# Fitting a minibinder to a Bacillales ferredoxin

A lone tryptophan, set in a loop between a proline and a histidine, is the landmark of this site. The target is a Bacillales ferredoxin subunit of nitrite reductase or a ring-hydroxylating dioxygenase, possibly just one domain of it, and the binder is a 94-residue minibinder.

Target sequence: MKEVVCKKEELSPGNIMSANVGPIPIVLCRTPDGEFYAFTNKCVHQGAAMSEGVLCGAPAPTDTPGEYNYEKEGEILRCPWHGIEYDIKNEGRMLVDPNRKLGNFNVSFEADNVIVSTKQ

Starting binder: QSFLRNSKDGKKIIKKILKLLKDFEKKYLSNKKISFKEKKKKFLELLDEIEKKLGGRDKDLIDLYRELANSQPPPKISKNFFYLERAVIFMQSQ

Modelled complex:
């Protein structure tokens, strides 16, 4: 299945939006570098709509408890219910357990049209 | 959930959970002499205590961390704790 989801300008870098590929709800993400990624709009654990989440950075611990350094700003998709974090550029893999990942979709382009398709 | 984030009682519960997390970190994660087996046992007990304070709310999140702690290959308990702590902080800041 495939759908024209939007034009590129309809999703600015660092943002996400909801969309569909046929009956399948998806989240379309655009990282700060302008690249597009698409995943099932469903958190792995309890099915929260990932499009209601936020893009953030990947936290790393510091020597001070409760304080974190951040990397990969805008490349982490955080679940709206429990704050479970997924690495957009690494196949939507869960940061705490990379063996778990969001369902992935292919993203392609036709001029300024963003096309999302199922992986066959 | 809205109760935990939007009520006086919910905010008190989150603060108590954050206290449990801080105590666990000090006692078990900063001490290199404590074995993986003991760290894991105490982490699972921490999860039980958090679940009790939540009154069954967010059991799905707690069950995820139980699964991760029991996974193969064995995890770093400090990594699991780090992400659990962030999830609880997320609940507070909602």

All structures and changes in binding described here are computed, and none has been checked by measurement.

The binder starts with two helices against the target. Helix 3 runs past the target's H45, H82, I84 and R100. Helix 4 spans the target's P59 and Y68 and the loop carrying W81. Each trial edits the best design so far, which I call the template.

## Trial 1: L68->I

The L68->I variant is predicted to be a much stronger binder than the template. In helix 3, the leucine lies against the target's V96 and D97, and isoleucine keeps both while also reaching R100. Binder S71 gains a hydrogen bond to target D97, and binder K79 one to the backbone of target L95, although binder F90 loses some packing. The earlier branching of isoleucine probably suits this loop. The edit is carried forward.

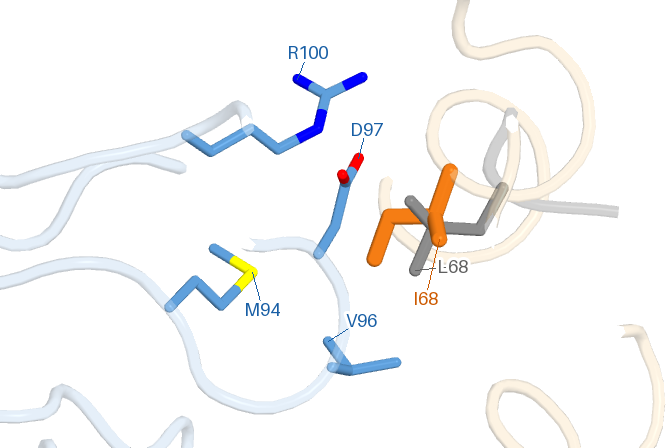
L68->I beside target V96, D97 and R100, with the old side chain gray, the new one orange and target residues blue. Only one of the repeated predictions is pictured each time, with dashes for its possible hydrogen bonds; the text counts only contacts that most of the models share.

## Trial 2: L64->F and R86->D

This pair is computed to lower affinity sharply. In helix 3, F64 keeps the leucine's contacts with target H45, I84 and M94 and adds R100. In helix 4, R86 rests on target P59 and Y68, hydrogen-bonds to Y70 and forms a salt bridge with the target's E85, despite the like charge of R78 nearby. Aspartate pairs with R78 instead, but loses both tyrosines and faces E85 with the same charge. That looks a poor exchange, though the phenylalanine may share the blame. The template stands.

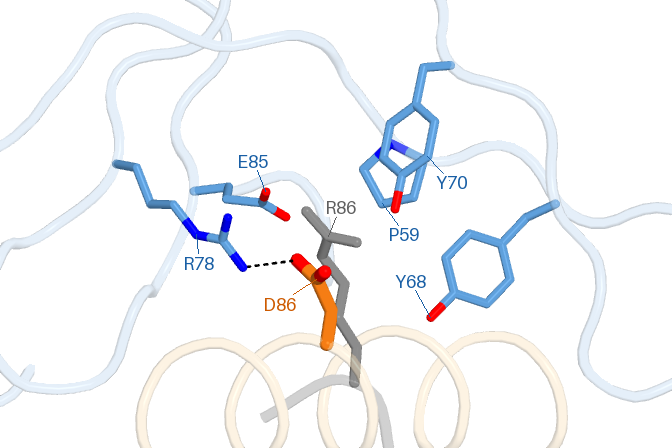
R86->D among target P59, Y68, Y70, R78 and E85.

## Trial 3: S71->R and P75->H

It would seem that these loop edits leave predicted affinity far lower. Binder S71 hydrogen-bonds to target D97 and R100, whereas arginine makes a salt bridge with D97 but brings its positive charge close to R100. Binder P75 only grazes the target, and histidine finds no steady contact. Binder K79 also lets go of target L95 and V96. Repulsion or a loosened loop could be responsible, and neither edit is kept.

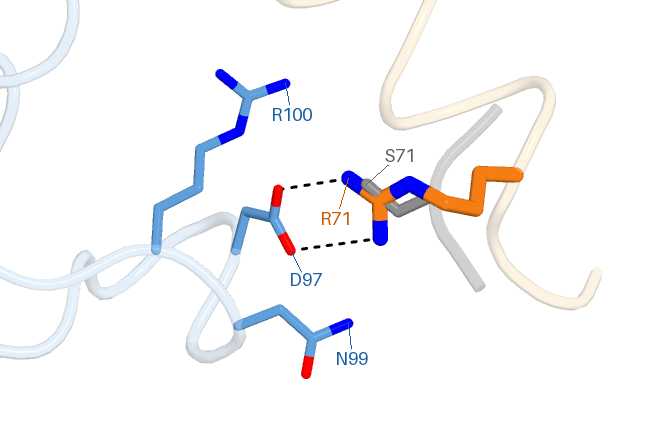
S71->R near target D97, N99 and R100.

## Trial 4: A87->N

A87->N gives a stronger predicted binder than the template. The helix 4 alanine hardly reaches target H82, while asparagine hydrogen-bonds to its backbone. Binder F90 regains target R78 and P80, and binder R86 settles against Y70. A short amide appears well suited to meeting the exposed backbone of this loop. This variant becomes the template.

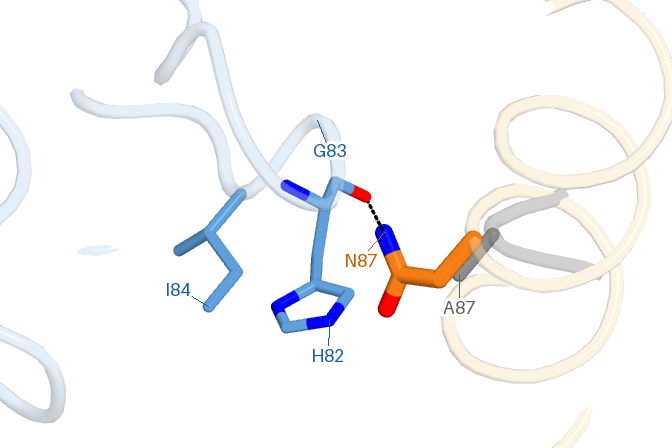
A87->N beside target H82, G83 and I84.

## Trial 5: R57->P

R57->P is computed to preserve affinity. The helix 3 arginine has no steady target contact here. With proline, the binder backbone hydrogen-bonds to target Q46, while binder R86 loses its packing against Y70. These small changes apparently amount to little, and the template keeps its arginine.

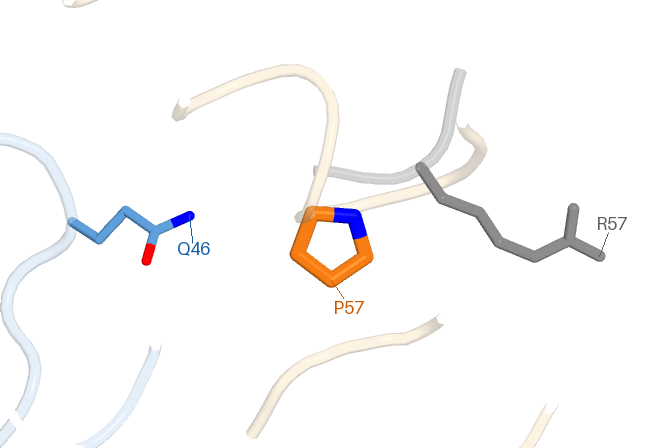
R57->P near target Q46, with the old binder laid onto the new pose.

## Trial 6: R86->L

Predicted affinity falls a long way with R86->L. Leucine holds none of the arginine's contacts with target P59, Y68, Y70 and E85. The pose shifts, bringing binder E25 and K26 against target P65 and drawing binder L64 off M94 and R100. Removing the repulsion from target R78 does not compensate, presumably because arginine's reach and polar tip matter more. R86 stays.

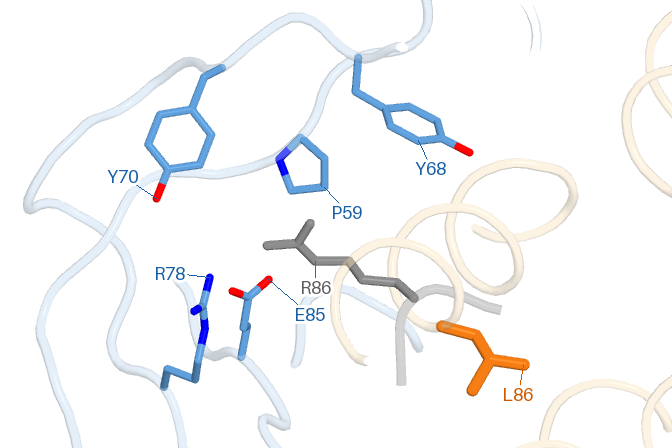
R86->L among target P59, Y68, Y70, R78 and E85.

## Trial 7: F82->R

The F82->R variant is expected to bind far more weakly than the template. This helix 4 phenylalanine lies across target P59, A60, P61 and Y68, a largely nonpolar patch that suits a flat ring. With arginine, the binder cannot be placed reliably, so there are no new contacts to read. A flexible, charged side chain is probably a poor cover for that patch, and the edit is dropped.

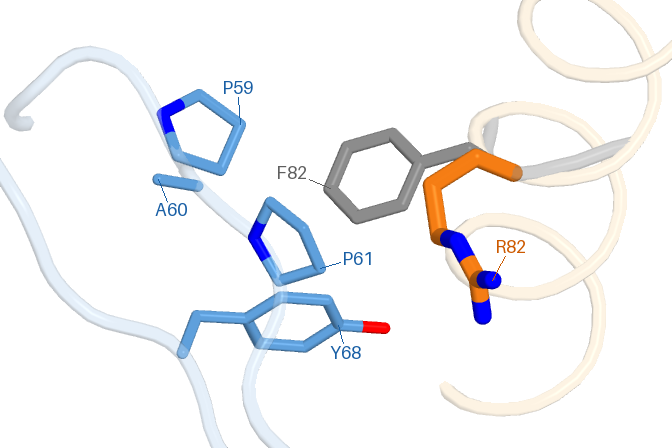
F82->R at target P59, A60, P61 and Y68, with the variant laid onto the earlier design's pose.

## Trial 8: I68->L

The reversal I68->L is predicted to lower affinity. Leucine still touches target V96 and D97 but gives up R100, and binder K79 loses its hydrogen bond to the L95 backbone. Both are gains from trial 1, which supports the idea that shape matters here even between isomers. Isoleucine remains.

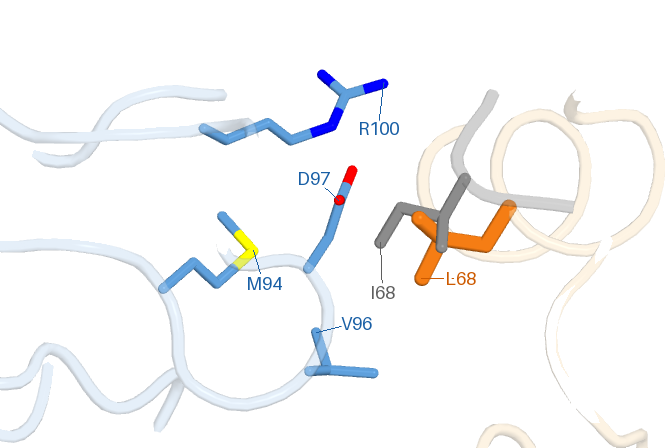
I68->L beside target M94, V96, D97 and R100.

## Trial 9: R5->V and I89->V

Together these edits appear to leave predicted affinity lower. Binder position 5, in a loop, has no steady target contact as either arginine or valine. In helix 4, I89 just brushes target G66 and Y68, and the shorter valine loses even that. Such thin contacts do not really explain the result. The template is unchanged.

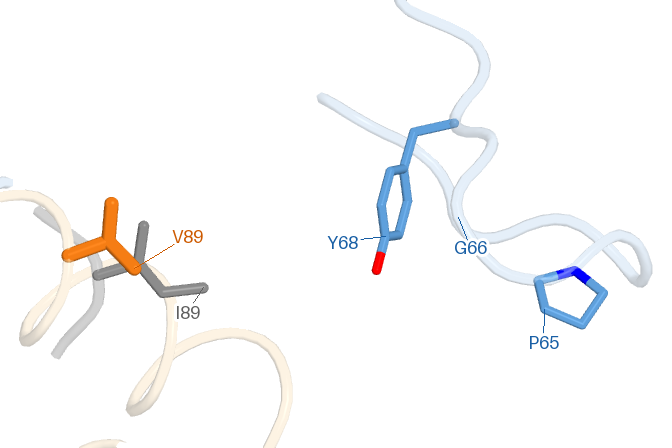
I89->V near target P65, G66 and Y68.

## Trial 10: I68->Y and F90->Q

This variant is modelled as a far weaker binder than the template. Binder I68 fits against target V96, D97 and R100, while F90, in helix 4, covers target R78 and the stretch from P80 to G83. After the edits, no dependable pose emerges. Tyrosine may be too bulky, or glutamine may lack the broad nonpolar face the loop needs. The trial cannot separate the two, and both are discarded.

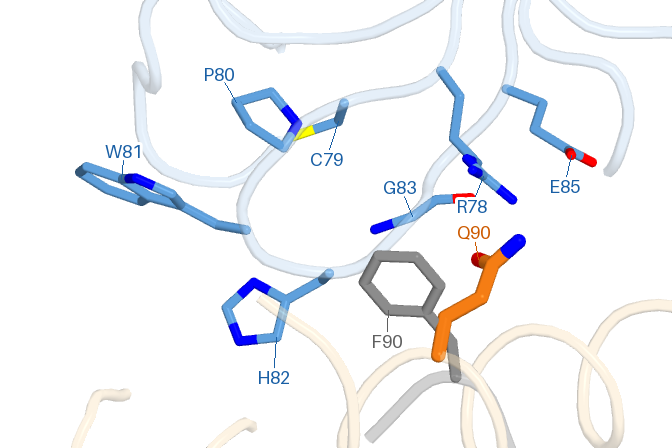
F90->Q at target R78, P80, W81, H82 and G83.

## Trial 11: Q72->H and R86->F

The pair is computed to be strongly affinity-lowering. Binder Q72, in a loop, scarcely touches target N99, and histidine makes no lasting contact. F86 leans on target P59 and R78 but gives up Y68, the hydrogen bond to Y70 and the salt bridge with E85. Given trial 6, I suspect the missing arginine, although the histidine is not tested alone. Neither edit is kept.

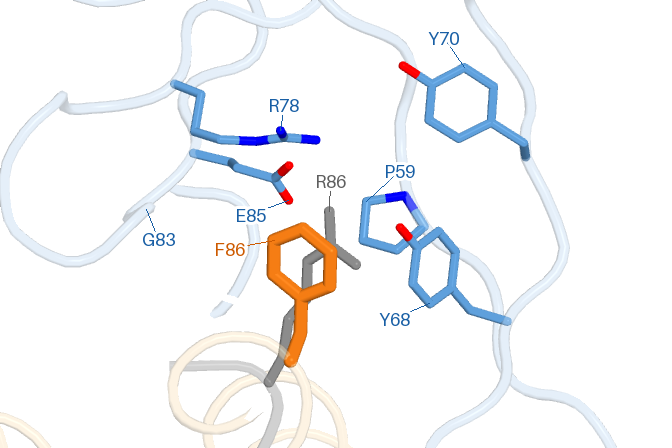
R86->F among target P59, Y68, Y70, R78 and E85.

## Trial 12: L61->V

L61->V leaves predicted affinity much lower. The helix 3 leucine sits against target H82 and I84, whereas valine touches H45 and H82 and no longer reaches I84. Binder D58 loses its hydrogen bond to H82, and binder L64 slips off M94 and R100. The shorter side chain seems to unsettle the seating of the helix, so leucine stays.

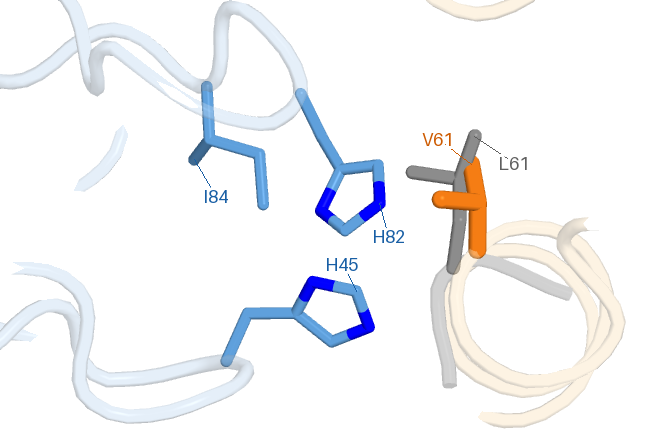
L61->V beside target H45, H82 and I84.

## Trial 13: Y83->F

The Y83->F variant is predicted to bind about as well as the template. In helix 4, either ring rests on target L95 and V96. Phenylalanine also touches P59, and binder D60 picks up a hydrogen bond to target Q46. The ring seems to do the work, with the hydroxyl dispensable. The template keeps tyrosine.

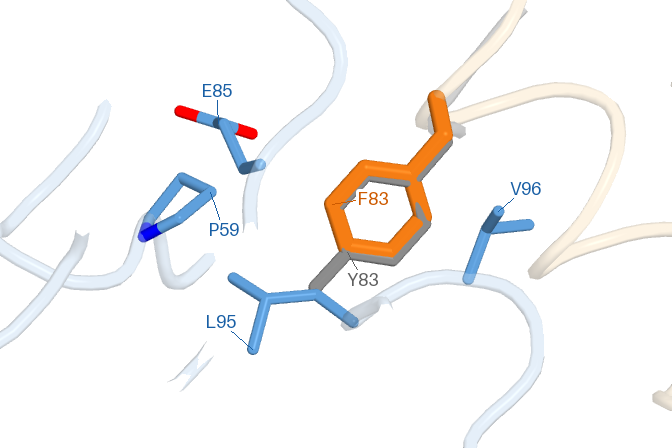
Y83->F near target P59, L95 and V96.

## Trial 14: L64->Y

L64->Y is computed to reduce affinity severely. The leucine nestles among target H45, I84, M94 and R100, and with tyrosine the model finds no convincing placement for the binder. Phenylalanine is accommodated here in trial 2, albeit in a much poorer design, so the hydroxyl may add more length and polarity than this hollow accepts. The edit is dropped.

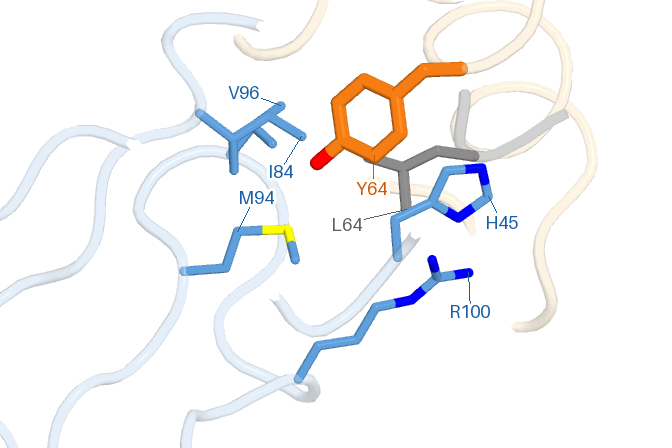
L64->Y among target H45, I84, M94 and R100.

## Trial 15: E85->I

It would seem that changing the binder's E85 to isoleucine leaves predicted affinity far lower. This helix 4 glutamate hydrogen-bonds to target Y68 in the starting design, but in the template it only skims P65. Isoleucine has no steady contact, and the pose shifts much as in trial 6, with binder D58 losing target H82 and binder L64 losing M94 and R100. The glutamate's own slight contact does not explain so large an effect. It stays.

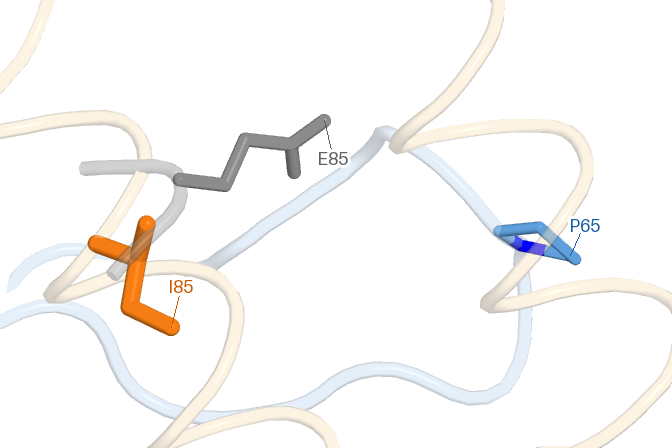
Binder E85->I near target P65.

## Trial 16: G55->I and I89->E

This variant is a stronger predicted binder than the template. Binder position 55, in a loop, makes no steady target contact before or after, and E89 merely grazes target Y68, much as isoleucine does. Elsewhere, binder F3 and R57 come to lie against target W81, while binder I68 loses V96. The gain may come indirectly from covering the tryptophan, but neither edit can be credited alone. Both enter the template.

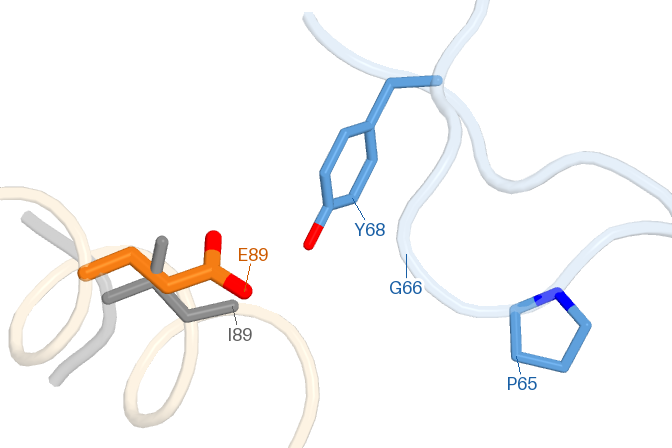
I89->E near target P65, G66 and Y68.

## Trial 17: F90->L

F90->L is predicted to cost a great deal of affinity. The ring spans target R78, P80, W81, H82 and G83, whereas leucine makes only glancing contact with R78 and G83. Binder M91 also loses target H82, and binder L61 loses I84. Hydrophobicity alone seems insufficient, and the loop probably needs the breadth of the ring. F90 is retained.

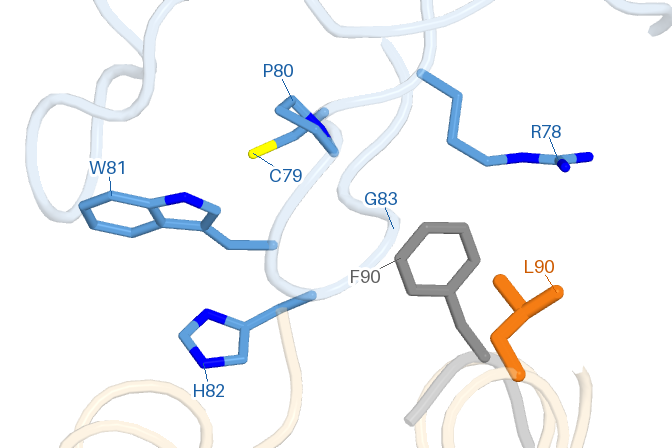
F90->L at target R78, P80, W81, H82 and G83.

## Trial 18: R57->I and Y65->W

These helix 3 edits leave computed affinity much lower. Binder R57 now hydrogen-bonds to the backbone of target Q46 and lies against W81, and isoleucine touches both without the bond. W65 sits more fully on target V96 than the tyrosine does. However, binder L64 loses target I84 and M94, and binder N87 loses a hydrogen bond to the G83 backbone. The larger ring may lever the helix away, though either edit could be responsible. The template stands.

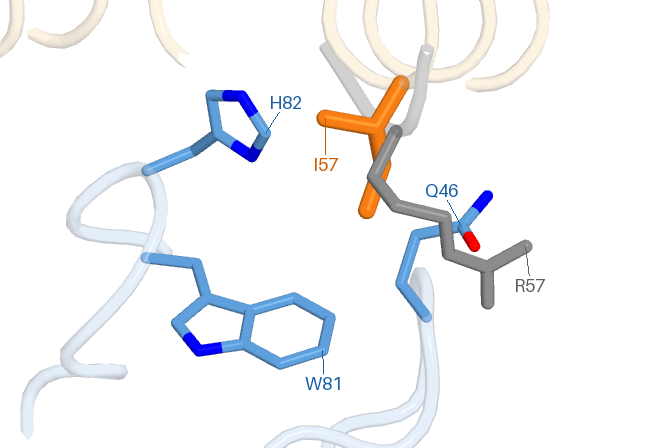
R57->I beside target Q46, W81 and H82.

## Trial 19: R5->T

The R5->T variant is predicted to be no different from the template in binding. In this template, binder R5 hydrogen-bonds to the backbone of target W81, and threonine makes no steady contact. That peripheral bond apparently contributes little. The edit is not carried forward.

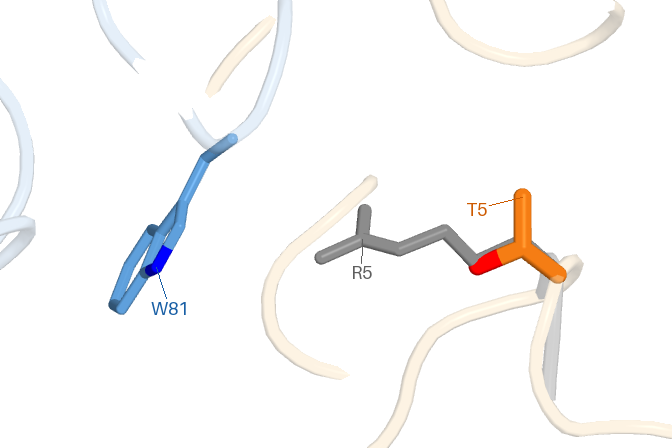
R5->T near target W81.

## The best design

The best design is the template from trial 16, carrying G55->I, L68->I, A87->N and I89->E. It is predicted to bind far better than the starting design, and its interface is modelled with confidence.

Final binder: QSFLRNSKDGKKIIKKILKLLKDFEKKYLSNKKISFKEKKKKFLELLDEIEKKLIGRDKDLIDLYREIANSQPPPKISKNFFYLERNVEFMQSQ

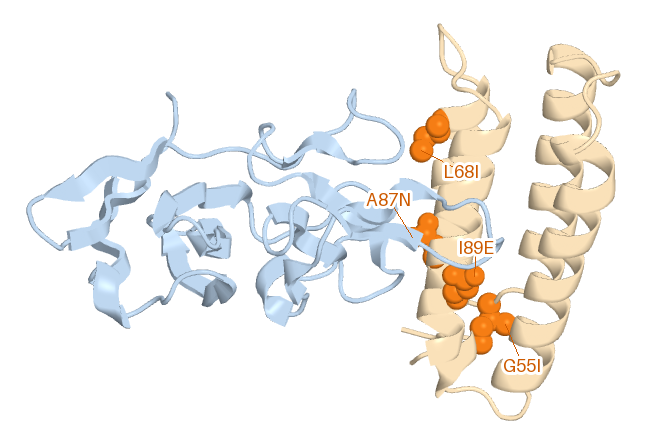
The final complex, with the target pale blue, the binder pale orange and side chains that differ from the start as orange spheres.

## What this target wants

On helix 3, the predictions favor closely fitted aliphatic side chains: L61 against target H82 and I84, L64 in the hollow by H45 and M94, and I68 against D97 and R100. Shortening binder position 61, putting tyrosine at 64 or returning 68 to leucine all lower predicted affinity.

On helix 4, they favor aromatic rings at 82, over the target's P59 to P61 patch, and at 90, over the W81 loop. Position 83 takes either tyrosine or phenylalanine. The preferred polar residues are R86, reaching target Y70 and E85, and N87, bonding to the backbone of H82 and G83. Avoid arginine at 82, leucine at 90, and trading R86 for an acidic or hydrophobic residue.

The edges are harder to read. The binder's R5 looks replaceable by threonine, yet its E85 is worth keeping despite little contact, and I55 and E89 are supported only as a pair. Throughout, the predictions favor edits that keep both helices seated, and a new contact is seldom worth loosening the central ones.